Student: The target is a NIPSNAP family protein from Streptomyces syringium. The site mixes acidic, basic and aromatic side chains, so how does an antibody Fv pair the charges while covering the nonpolar surfaces?

Target: MITCVVEYTINPDRIEAFERFAERWMALVDTHGGEHHGYFLPSEGASDKALALFSFPSLAAYEEYRTLFGRHPDFVEADRIRDDSGCVLRYERTFMRPLLPRRR

Starting Fv: VH: QVQLQESGAELMKPGASVKLSCKTSGYTSTLYFMEWLKQRPGHGLEWVGEIFIKEGIIKYNEKFKGRATFTADTSSNMAYMQLSSLTTEDSAIYYCAREDLRGGARIEYWGQGTSVTVSS VL: DIVMTQSPSSLSVSAGEKVTLSCKSSQSLYSFQAEKNYLAWYQQKPGQAPKLLIYGASNRYSGVPDRFTGSGSGTDFTLTISSVQAEDLAVYYCQNLRRPPLTFGAGTKLELK

In silico complex, binder last:
């Protein structure tokens, strides 16, 4: 099990578009071999930072999942929300070994 | 080795419908698009549309929407394009071509082309 | 729709010359999520189907001579032929694969003097 931590710098003026993108992306991860742990949006503090976490069984499984980007129709549709709005300014990915609570 | 074999030349009257076929031989993964393209003499390549074989998701070029219909039969490795309400502007060579999803950003395998002639 | 603009429309050169073909898109073909440019180059000789040359803007397809080089990113792309051979006479097309419709440029016709 490996977890991808994505740190976004977003455009706060486009938060509604970011939320729509996030909703679509969470479903895509869950339907294509991953488990999404949610998006975490600005509340107090920095207005332009967001976080997303999702897991795959292995880095090889994640690499297979990545082959869907750019051309799979549902991923292209979700990318259109992000690209047309400019809601994401940049992002960074870090892959980590999860240590999760046993409840749930 | 993946190969695409298209159906033979078609001679058609205006207002008719034509159904073109494309058979894939070789490797059998379903993670690919079948692309359909049109090329008139003296013109460039025009994208008609595509079908994502694994999931049956179809995208048509707006120019052909309502007249073009894509189908596929994965058990026989066949893809089809039907074009209705033909006019002389539809006279062209039509290609089927395959884009493997994992390859990314490329249409790697092309059929030989099917000539369609529409004459009054 | 993403409009693909190729220049020049035709080009006449001597064997052994270096040529540079331009392709510009009306929108970026770079996917931040996939970290790839969704652009391909094709060669089409008379009476033949197009043949893939370059994918992902800069990756040479298997069997393509190393005199063919793709470069560029985003909206501006270039195909370079370092030393033109007689067999390179063809029409060259670029194609958007970022978003449907998967539009082509109008092509650049390469002729030998």
């Amino acid at each position: 099990m490996i977890t991808c931590v994505v740190e976004y710098t977003i455009n706060p003026d486009r938060i509604e578009a970011f939320e729509r993108f996030a909703e679509r992306w969470m479903a895509l991860v869950d339907t294509h071999g991953g488990e999404h742990h949610g998006y975490f949006l600005p509340s107090e503090g920095a207005s332009d930072k967001a976080l997303a976490l999702f897991s795959f069984p292995s880095l090889a499984a994640y690499e297979e999942y990545r082959t869907l980007f750019g051309r799979h129709p549902d991923f292209v549709e979700a990318d259109r929300i992000r690209d047309d709005s400019g809601c994401v300014l940049r992002y960074e990915r870090t892959f980590m070994r999860p240590l999760l609570p046993r409840r749930r | 080795q993946v190969q695409l074999q298209e159906s033979g030349a078609e001679l058609m009257k205006p207002g008719a419908s034509v159904k073109l076929s494309c058979k894939t031989s070789g490797y059998t993964s379903t993670l690919y698009f079948m692309e359909w393209l049109k090329q008139r003499p003296g013109h460039g390549l025009e994208w008609v549309g595509e079908i994502f074989i694994k999931e049956g998701i179809i995208k048509y070029n707006e120019k052909f929407k309502g007249r073009a219909t894509f189908t596929a039969d994965t058990s026989s490795n066949m893809a089809y394009m039907q074009l209705s309400s033909l006019t002389t502007e539809d006279s062209a060579i039509y290609y089927c071509a395959r884009e493997d999803l994992r390859g990314g950003a490329r249409i790697e395998y092309w059929g030989q082309g099917t000539s369609v002639t529409v004459s009054s | 729709d993403i409009v693909m603009t190729q220049s020049p429309s035709s080009l006449s050169v001597s064997a052994g010359e270096k040529v540079t073909l331009s392709c510009k898109s009306s929108q970026s073909l770079y996917s931040f999520q996939a970290e790839k440019n969704y652009l391909a180059w094709y060669q089409q000789k008379p009476g033949q189907a197009p043949k893939l040359l370059i994918y992902g803007a800069s990756n040479r397809y298997s069997g393509v001579p190393d005199r063919f080089t793709g470069s560029g990113s985003g909206t501006d792309f270039t195909l370079t032929i370092s030393s033109v051979q007689a067999e390179d006479l063809a029409v060259y097309y670029c194609q958007n694969l970022r978003r449907p419709p998967l539009t082509f440029g109008a092509g650049t016709k390469l002729e030998l003097k």

Tutor: The structures and binding effects here are computed, not measured, and may be mistaken. Numbering runs sequentially along each chain, with no antibody scheme. Binder residues carry VH or VL; unlabelled residues are the target's.

Student: What does VL Arg99Tyr do? This CDR-L3 arginine forms salt bridges with Asp83 and Asp84 but lies against Arg80.

Tutor: Predicted affinity is higher, and this becomes the baseline. The tyrosine rests on Val76, Asp79, Arg80 and Asp83, hydrogen bonding to Asp83 and the Asp79 backbone. Broader packing and relief from Arg80's repulsion probably outweigh the lost salt bridges.

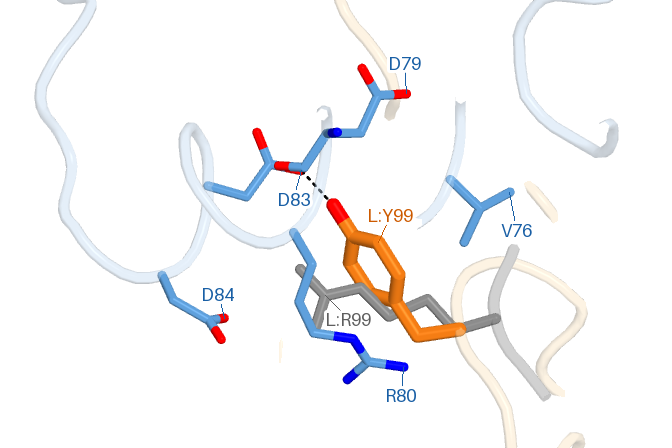
VL Arg99Tyr, old side chain gray and new orange, with target Val76, Asp79, Arg80, Asp83 and Asp84 in blue. Throughout, dashed lines are the polar contacts of just the one model drawn; some don't hold up in repeat predictions, and the text doesn't count them.

Student: And VH Leu101Arg, in CDR-H3, where leucine touches Arg71 and His72?

Tutor: Predicted affinity is much lower, and no reliable pose emerges. In this setting, another positive charge near Arg71 may be hard to accommodate.

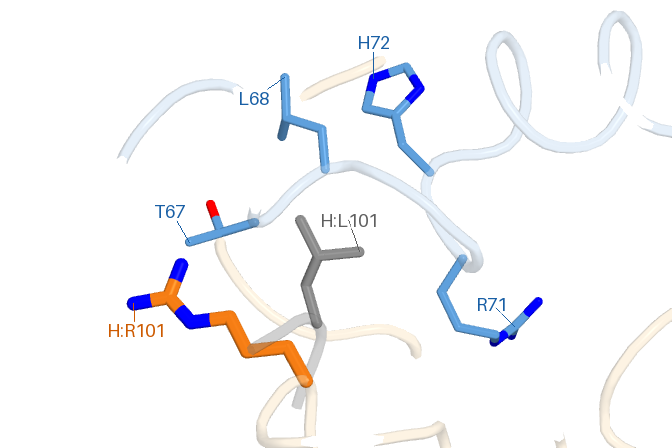
VH Leu101Arg laid onto the baseline pose, near Thr67, Leu68, Arg71 and His72.

Student: What about VH Leu31Ile + VL Tyr99Arg? The leucine has no stable contact; the tyrosine covers the helix from Val76 to Asp83.

Tutor: The pair has lower predicted affinity. The isoleucine only grazes Glu64, while the arginine regains its salt bridges and its unfavorable neighbor, Arg80. That reversion is the likely cost.

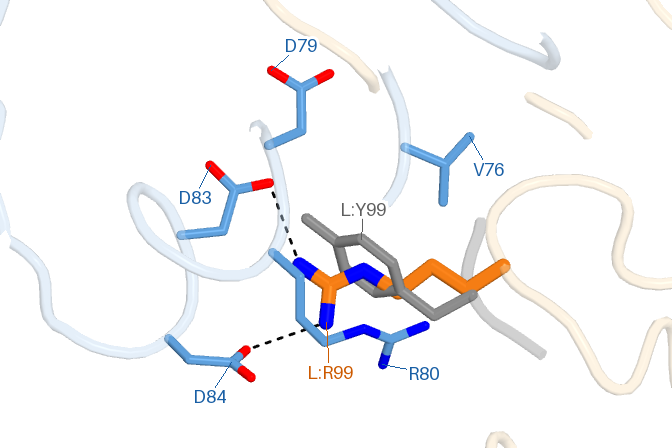
VL Tyr99Arg beside Arg80, Asp83 and Asp84.

Student: And VL Leu97Ala + VL Tyr99Arg, replacing that same tyrosine and a leucine that brushes Gly70 and Arg71?

Tutor: Far lower predicted affinity, with no dependable placement. Beyond the tyrosine's loss, alanine may leave CDR-L3 less well supported.

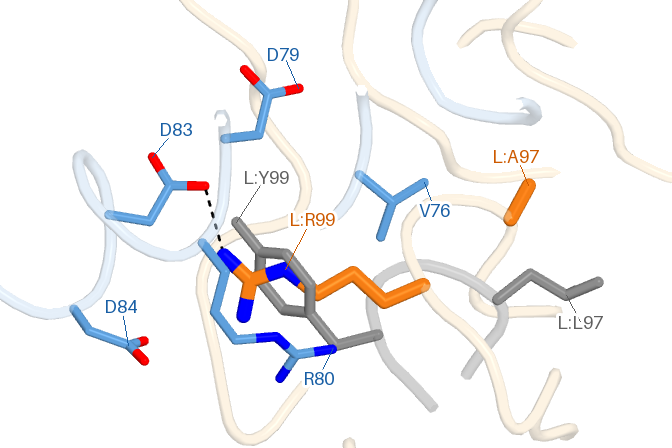
VL Leu97Ala + VL Tyr99Arg, with Val76, Asp79, Arg80 and Asp83.

Student: How about VL Phe32Val + VL Pro100Asp? The originals make backbone hydrogen bonds to Tyr91 and Arg80, respectively.

Tutor: Predicted affinity is much lower. Valine keeps the Tyr91 bond, but aspartate loses the Arg80 bond and hardly reaches Arg71. Losing aromatic bulk or proline's rigidity could be responsible.

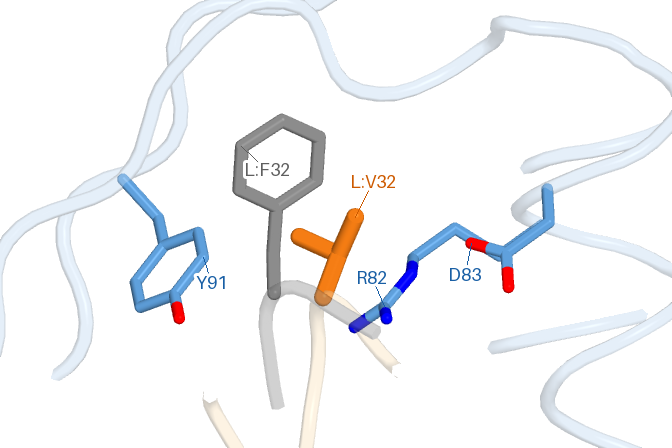
VL Phe32Val near Arg82, Asp83 and Tyr91.

Student: Take VL Gln33Trp + VL Ala34Ile + VL Arg98Trp. Glutamine touches Trp25, Phe69 and Arg82, with a backbone bond to Arg66; alanine skims Arg66 and Phe69; arginine pairs with Asp79 and Asp83.

Tutor: Together they give lower predicted affinity. VL Trp33 reaches Tyr91 and Arg93, VL Ile34 covers Phe69 and Gly70, and VL Trp98 hydrogen bonds to Asp83. The added packing apparently fails to repay the lost salt bridges and several VH contacts.

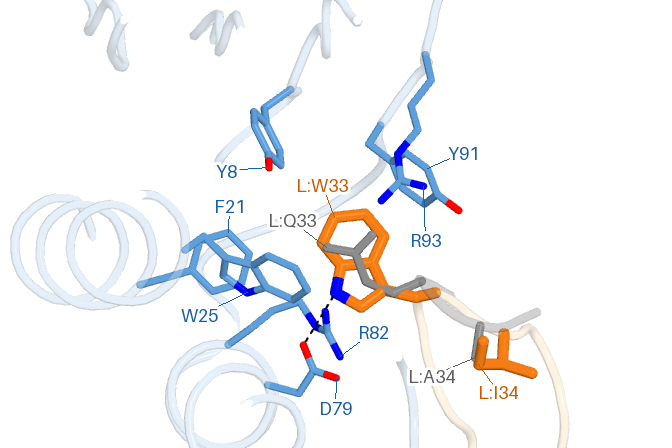
VL Gln33Trp + VL Ala34Ile, with Trp25, Asp79, Arg82, Tyr91 and Arg93.

Student: What of VH Phe52Leu + VH Ala105Lys + VL Phe32Leu? The first contacts His72 and Pro73, the second Arg71, the third Tyr91.

Tutor: Predicted affinity is far lower. Lysine bonds to the Gly70 backbone, but VH Leu52 loses His72 and VL Leu32 scarcely meets Tyr91. Either missing ring, or the charge beside Arg71, could matter.

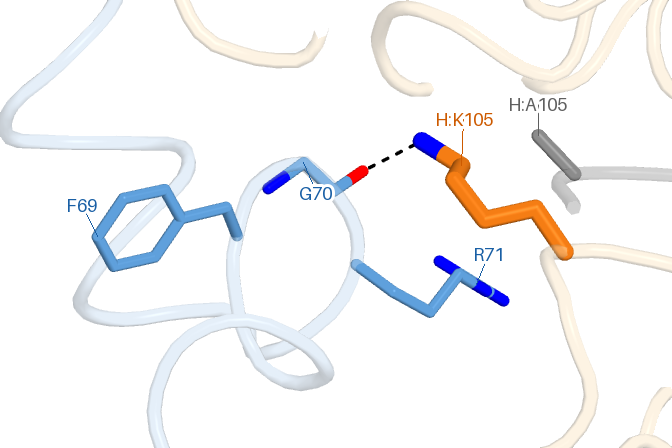
VH Ala105Lys beside Phe69, Gly70 and Arg71.

Student: And VL Arg98Trp alone? That arginine bridges Asp79 and Asp83, close to Arg82.

Tutor: Much lower predicted affinity, and the pose is uncertain. This baseline seems to rely on those salt bridges.

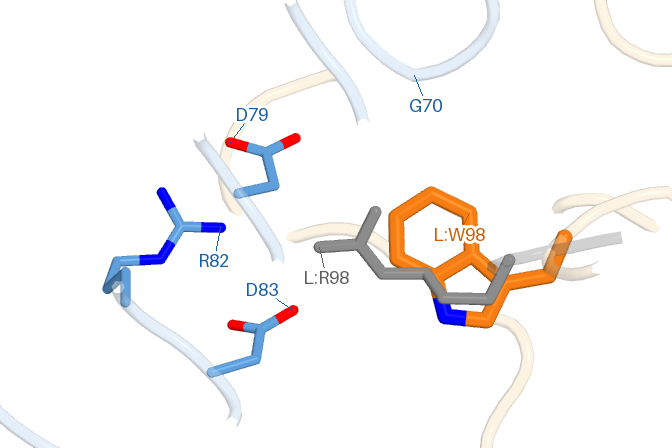
VL Arg98Trp with Gly70, Asp79, Arg82 and Asp83.

Student: Consider VH Glu35Pro + VH Ile57Leu + VL Leu102Phe. Glutamate pairs with Arg71, isoleucine rests on Pro73, and leucine grazes Arg71.

Tutor: Here predicted affinity is lower. VL Phe102 lies against Arg71 and VH Leu57 moves to His72, but proline makes no lasting contact. Removing a countercharge from Arg71 plausibly hurts.

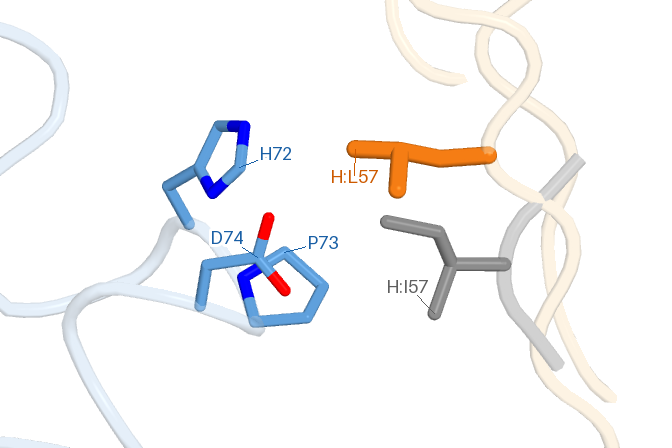
VH Ile57Leu near His72, Pro73 and Asp74.

Student: What about VH Phe33Leu + VL Lys36Glu? The CDR-H1 phenylalanine touches Arg71 and Pro73; the CDR-L1 lysine has no regular partner.

Tutor: Predicted affinity is higher, so both enter the baseline. Leucine keeps the same contacts, glutamate finds no stable partner, and VH Glu55 gains a hydrogen bond to His32. Less positive charge may suit this arginine-rich site, but the contacts don't settle the cause.

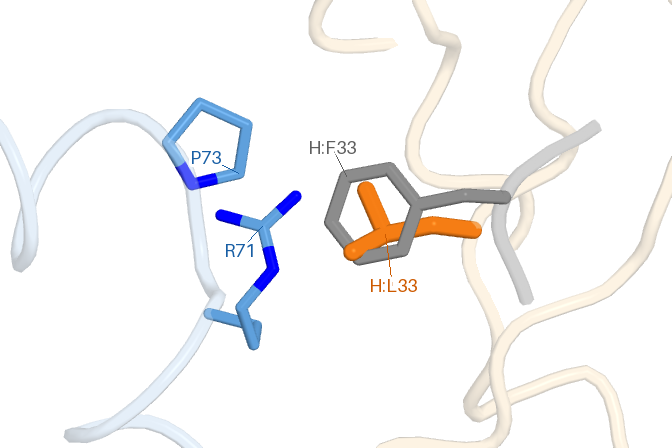
VH Phe33Leu beside Arg71 and Pro73.

Student: How does VH Leu101Arg fare on this baseline, where the leucine sits on Leu68?

Tutor: Its predicted affinity is much lower. The arginine holds nothing consistently, and the salt bridge from VH Lys59 to Glu77 disappears. In this pose, it seems to surrender packing for no return.

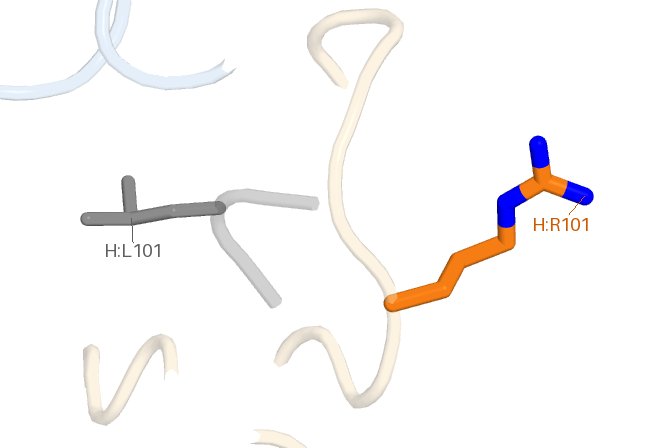
VH Leu101Arg, with the old binder laid onto the new pose and no target residue close enough to draw.

Student: And VH Leu33Phe + VH Leu101Arg + VL Arg98Trp? The first touches Arg71 and Pro73, the second Leu68, and the third pairs with Asp83.

Tutor: Predicted affinity is higher, making this the baseline. The pose shifts. VH Phe33 contacts Arg71, and VH Arg101 bonds to the Thr67 and Phe69 backbones despite Arg71's nearby charge. VL Trp98 covers Phe69 and Gly70, with a backbone bond to Arg71. Two mutations that hurt separately probably work here because the new pose offers different partners.

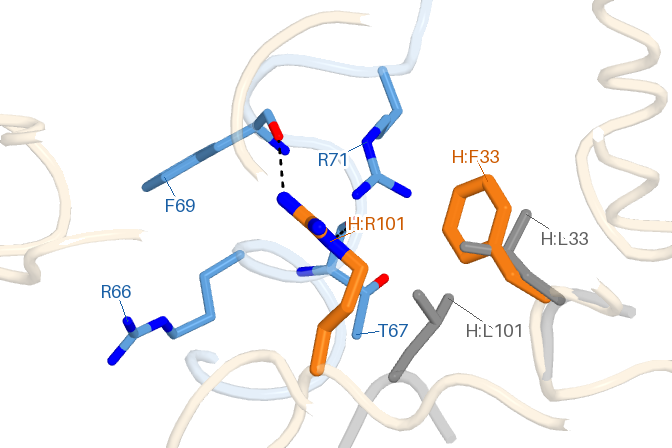
VH Leu101Arg + VH Leu33Phe, the old binder laid onto the new pose, with Arg66, Thr67, Phe69 and Arg71.

Student: What does VH Lys54Tyr + VH Glu55His do in CDR-H2? Lysine now pairs with Glu64, and glutamate leans on Leu68.

Tutor: It gives lower predicted affinity. Histidine stays on Leu68, but tyrosine has no firm contact, and VH Arg102 also loses its Glu64 salt bridge. Losing both ion pairs is the likely penalty.

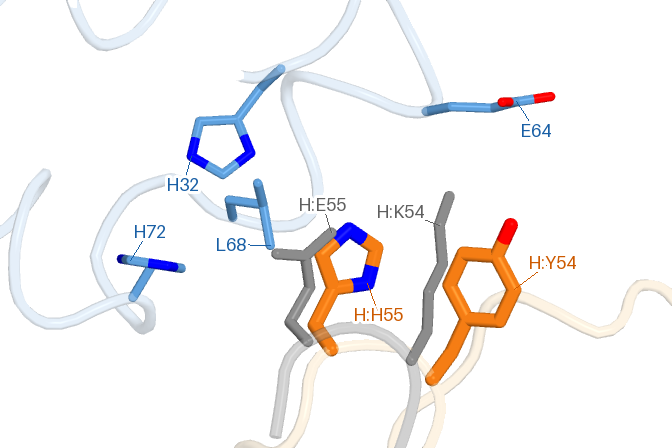
VH Lys54Tyr + VH Glu55His, with His32, Glu64, Leu68 and His72.

Student: And VH Glu50Lys, at a salt bridge to Arg71?

Tutor: Predicted affinity is far lower, with no convincing pose. Reversing the charge presumably turns attraction into repulsion.

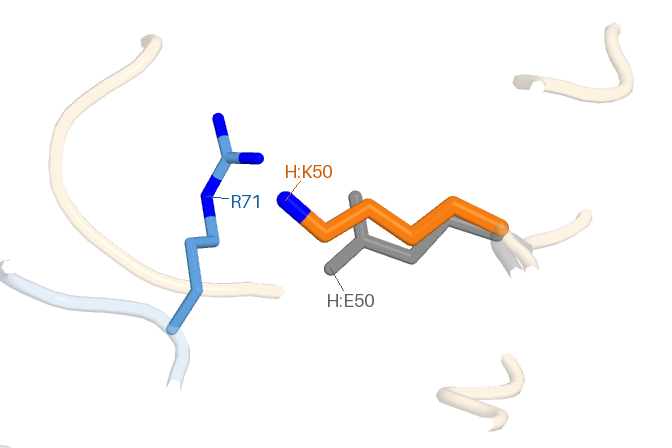
VH Glu50Lys laid onto the baseline pose, beside Arg71.

Student: How about VH Phe33Tyr, where the ring lies against Arg71?

Tutor: Predicted affinity is essentially unchanged, so the baseline stays. Tyrosine keeps Arg71 and bonds to the Thr67 backbone, perhaps just repaying the cost of stripping water from its hydroxyl.

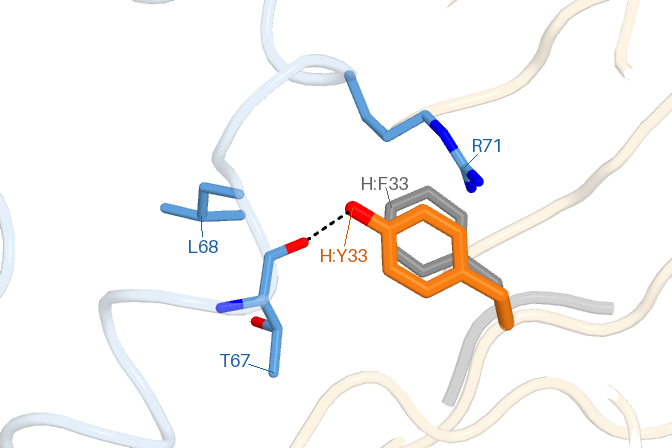
VH Phe33Tyr near Thr67, Leu68 and Arg71.

Student: And VH Phe33Tyr + VH Arg101Phe, changing that ring and the arginine bonded to the Thr67 and Phe69 backbones?

Tutor: Much lower predicted affinity, without a settled pose. Since the tyrosine alone is neutral, suspicion falls on VH Phe101, whose side chain cannot donate those hydrogen bonds.

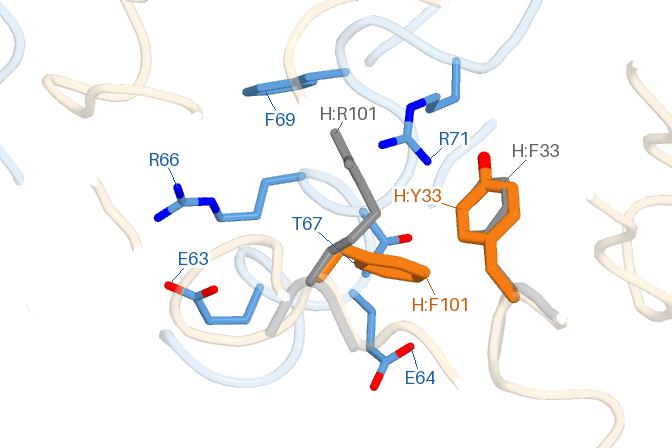
VH Phe33Tyr + VH Arg101Phe laid onto the baseline pose, near Thr67, Phe69 and Arg71.

Student: What about VL Phe32Leu + VL Tyr38Lys? Phenylalanine rests on Tyr91, while tyrosine brushes Arg66 and Phe69.

Tutor: Predicted affinity is far lower, and placement is unreliable. CDR-L1 may need its rings, or lysine may repel Arg66; this design cannot separate the two.

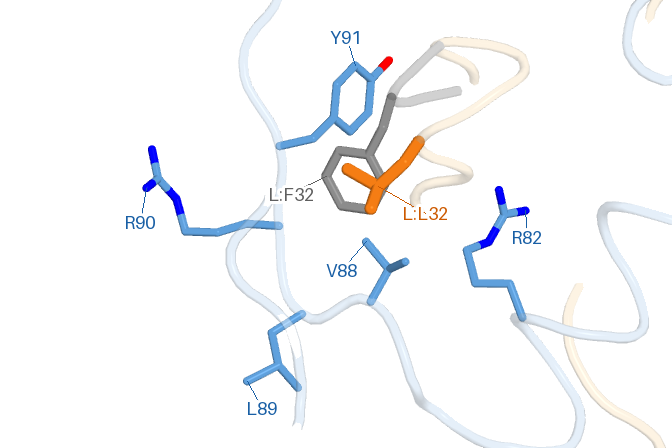
VL Phe32Leu with Arg82, Val88, Leu89, Arg90 and Tyr91.

Student: Which design is best overall?

Tutor: The one carrying VH Leu101Arg + VL Lys36Glu + VL Arg98Trp + VL Arg99Tyr, with VH Phe33 restored. Its predicted affinity is much higher than the start's, and its interface is confidently modelled.

Its sequence: VH: QVQLQESGAELMKPGASVKLSCKTSGYTSTLYFMEWLKQRPGHGLEWVGEIFIKEGIIKYNEKFKGRATFTADTSSNMAYMQLSSLTTEDSAIYYCAREDRRGGARIEYWGQGTSVTVSS VL: DIVMTQSPSSLSVSAGEKVTLSCKSSQSLYSFQAEENYLAWYQQKPGQAPKLLIYGASNRYSGVPDRFTGSGSGTDFTLTISSVQAEDLAVYYCQNLWYPPLTFGAGTKLELK

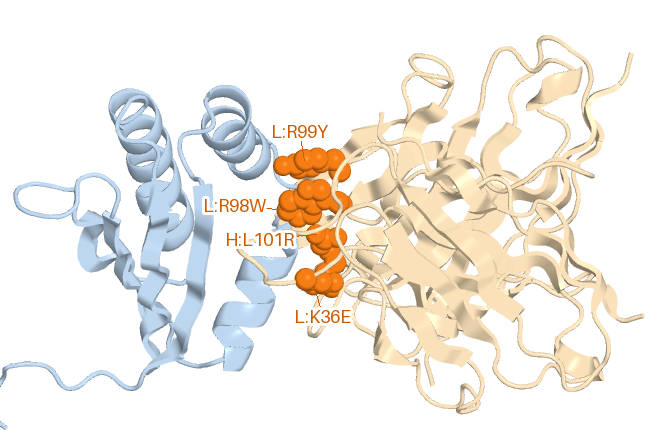
The final complex, target pale blue and binder pale orange, with side chains that differ from the start as orange spheres.

Student: So what does this target want?

Tutor: The predictions favor surrounding Arg71 with acids, VH Glu35, VH Glu50 and VH Glu99, plus a packing side chain at VH position 33. Other charges get opposite partners: VH Lys54 and VH Arg102 for Glu64, VL Glu35 for Arg93, and, in the final pose, VL Glu36 for Arg66.

They also favor aromatics, with VL Tyr99 on Val76 and Asp79, and VL Phe32 on Tyr91. VH Arg101 bonding to backbone and VL Trp98 covering Phe69 and Gly70 are favored only in combination. They argue against introducing either alone, reversing an acid facing Arg71, or removing Glu64's partners, and, less certainly, against trimming the CDR-L1 rings.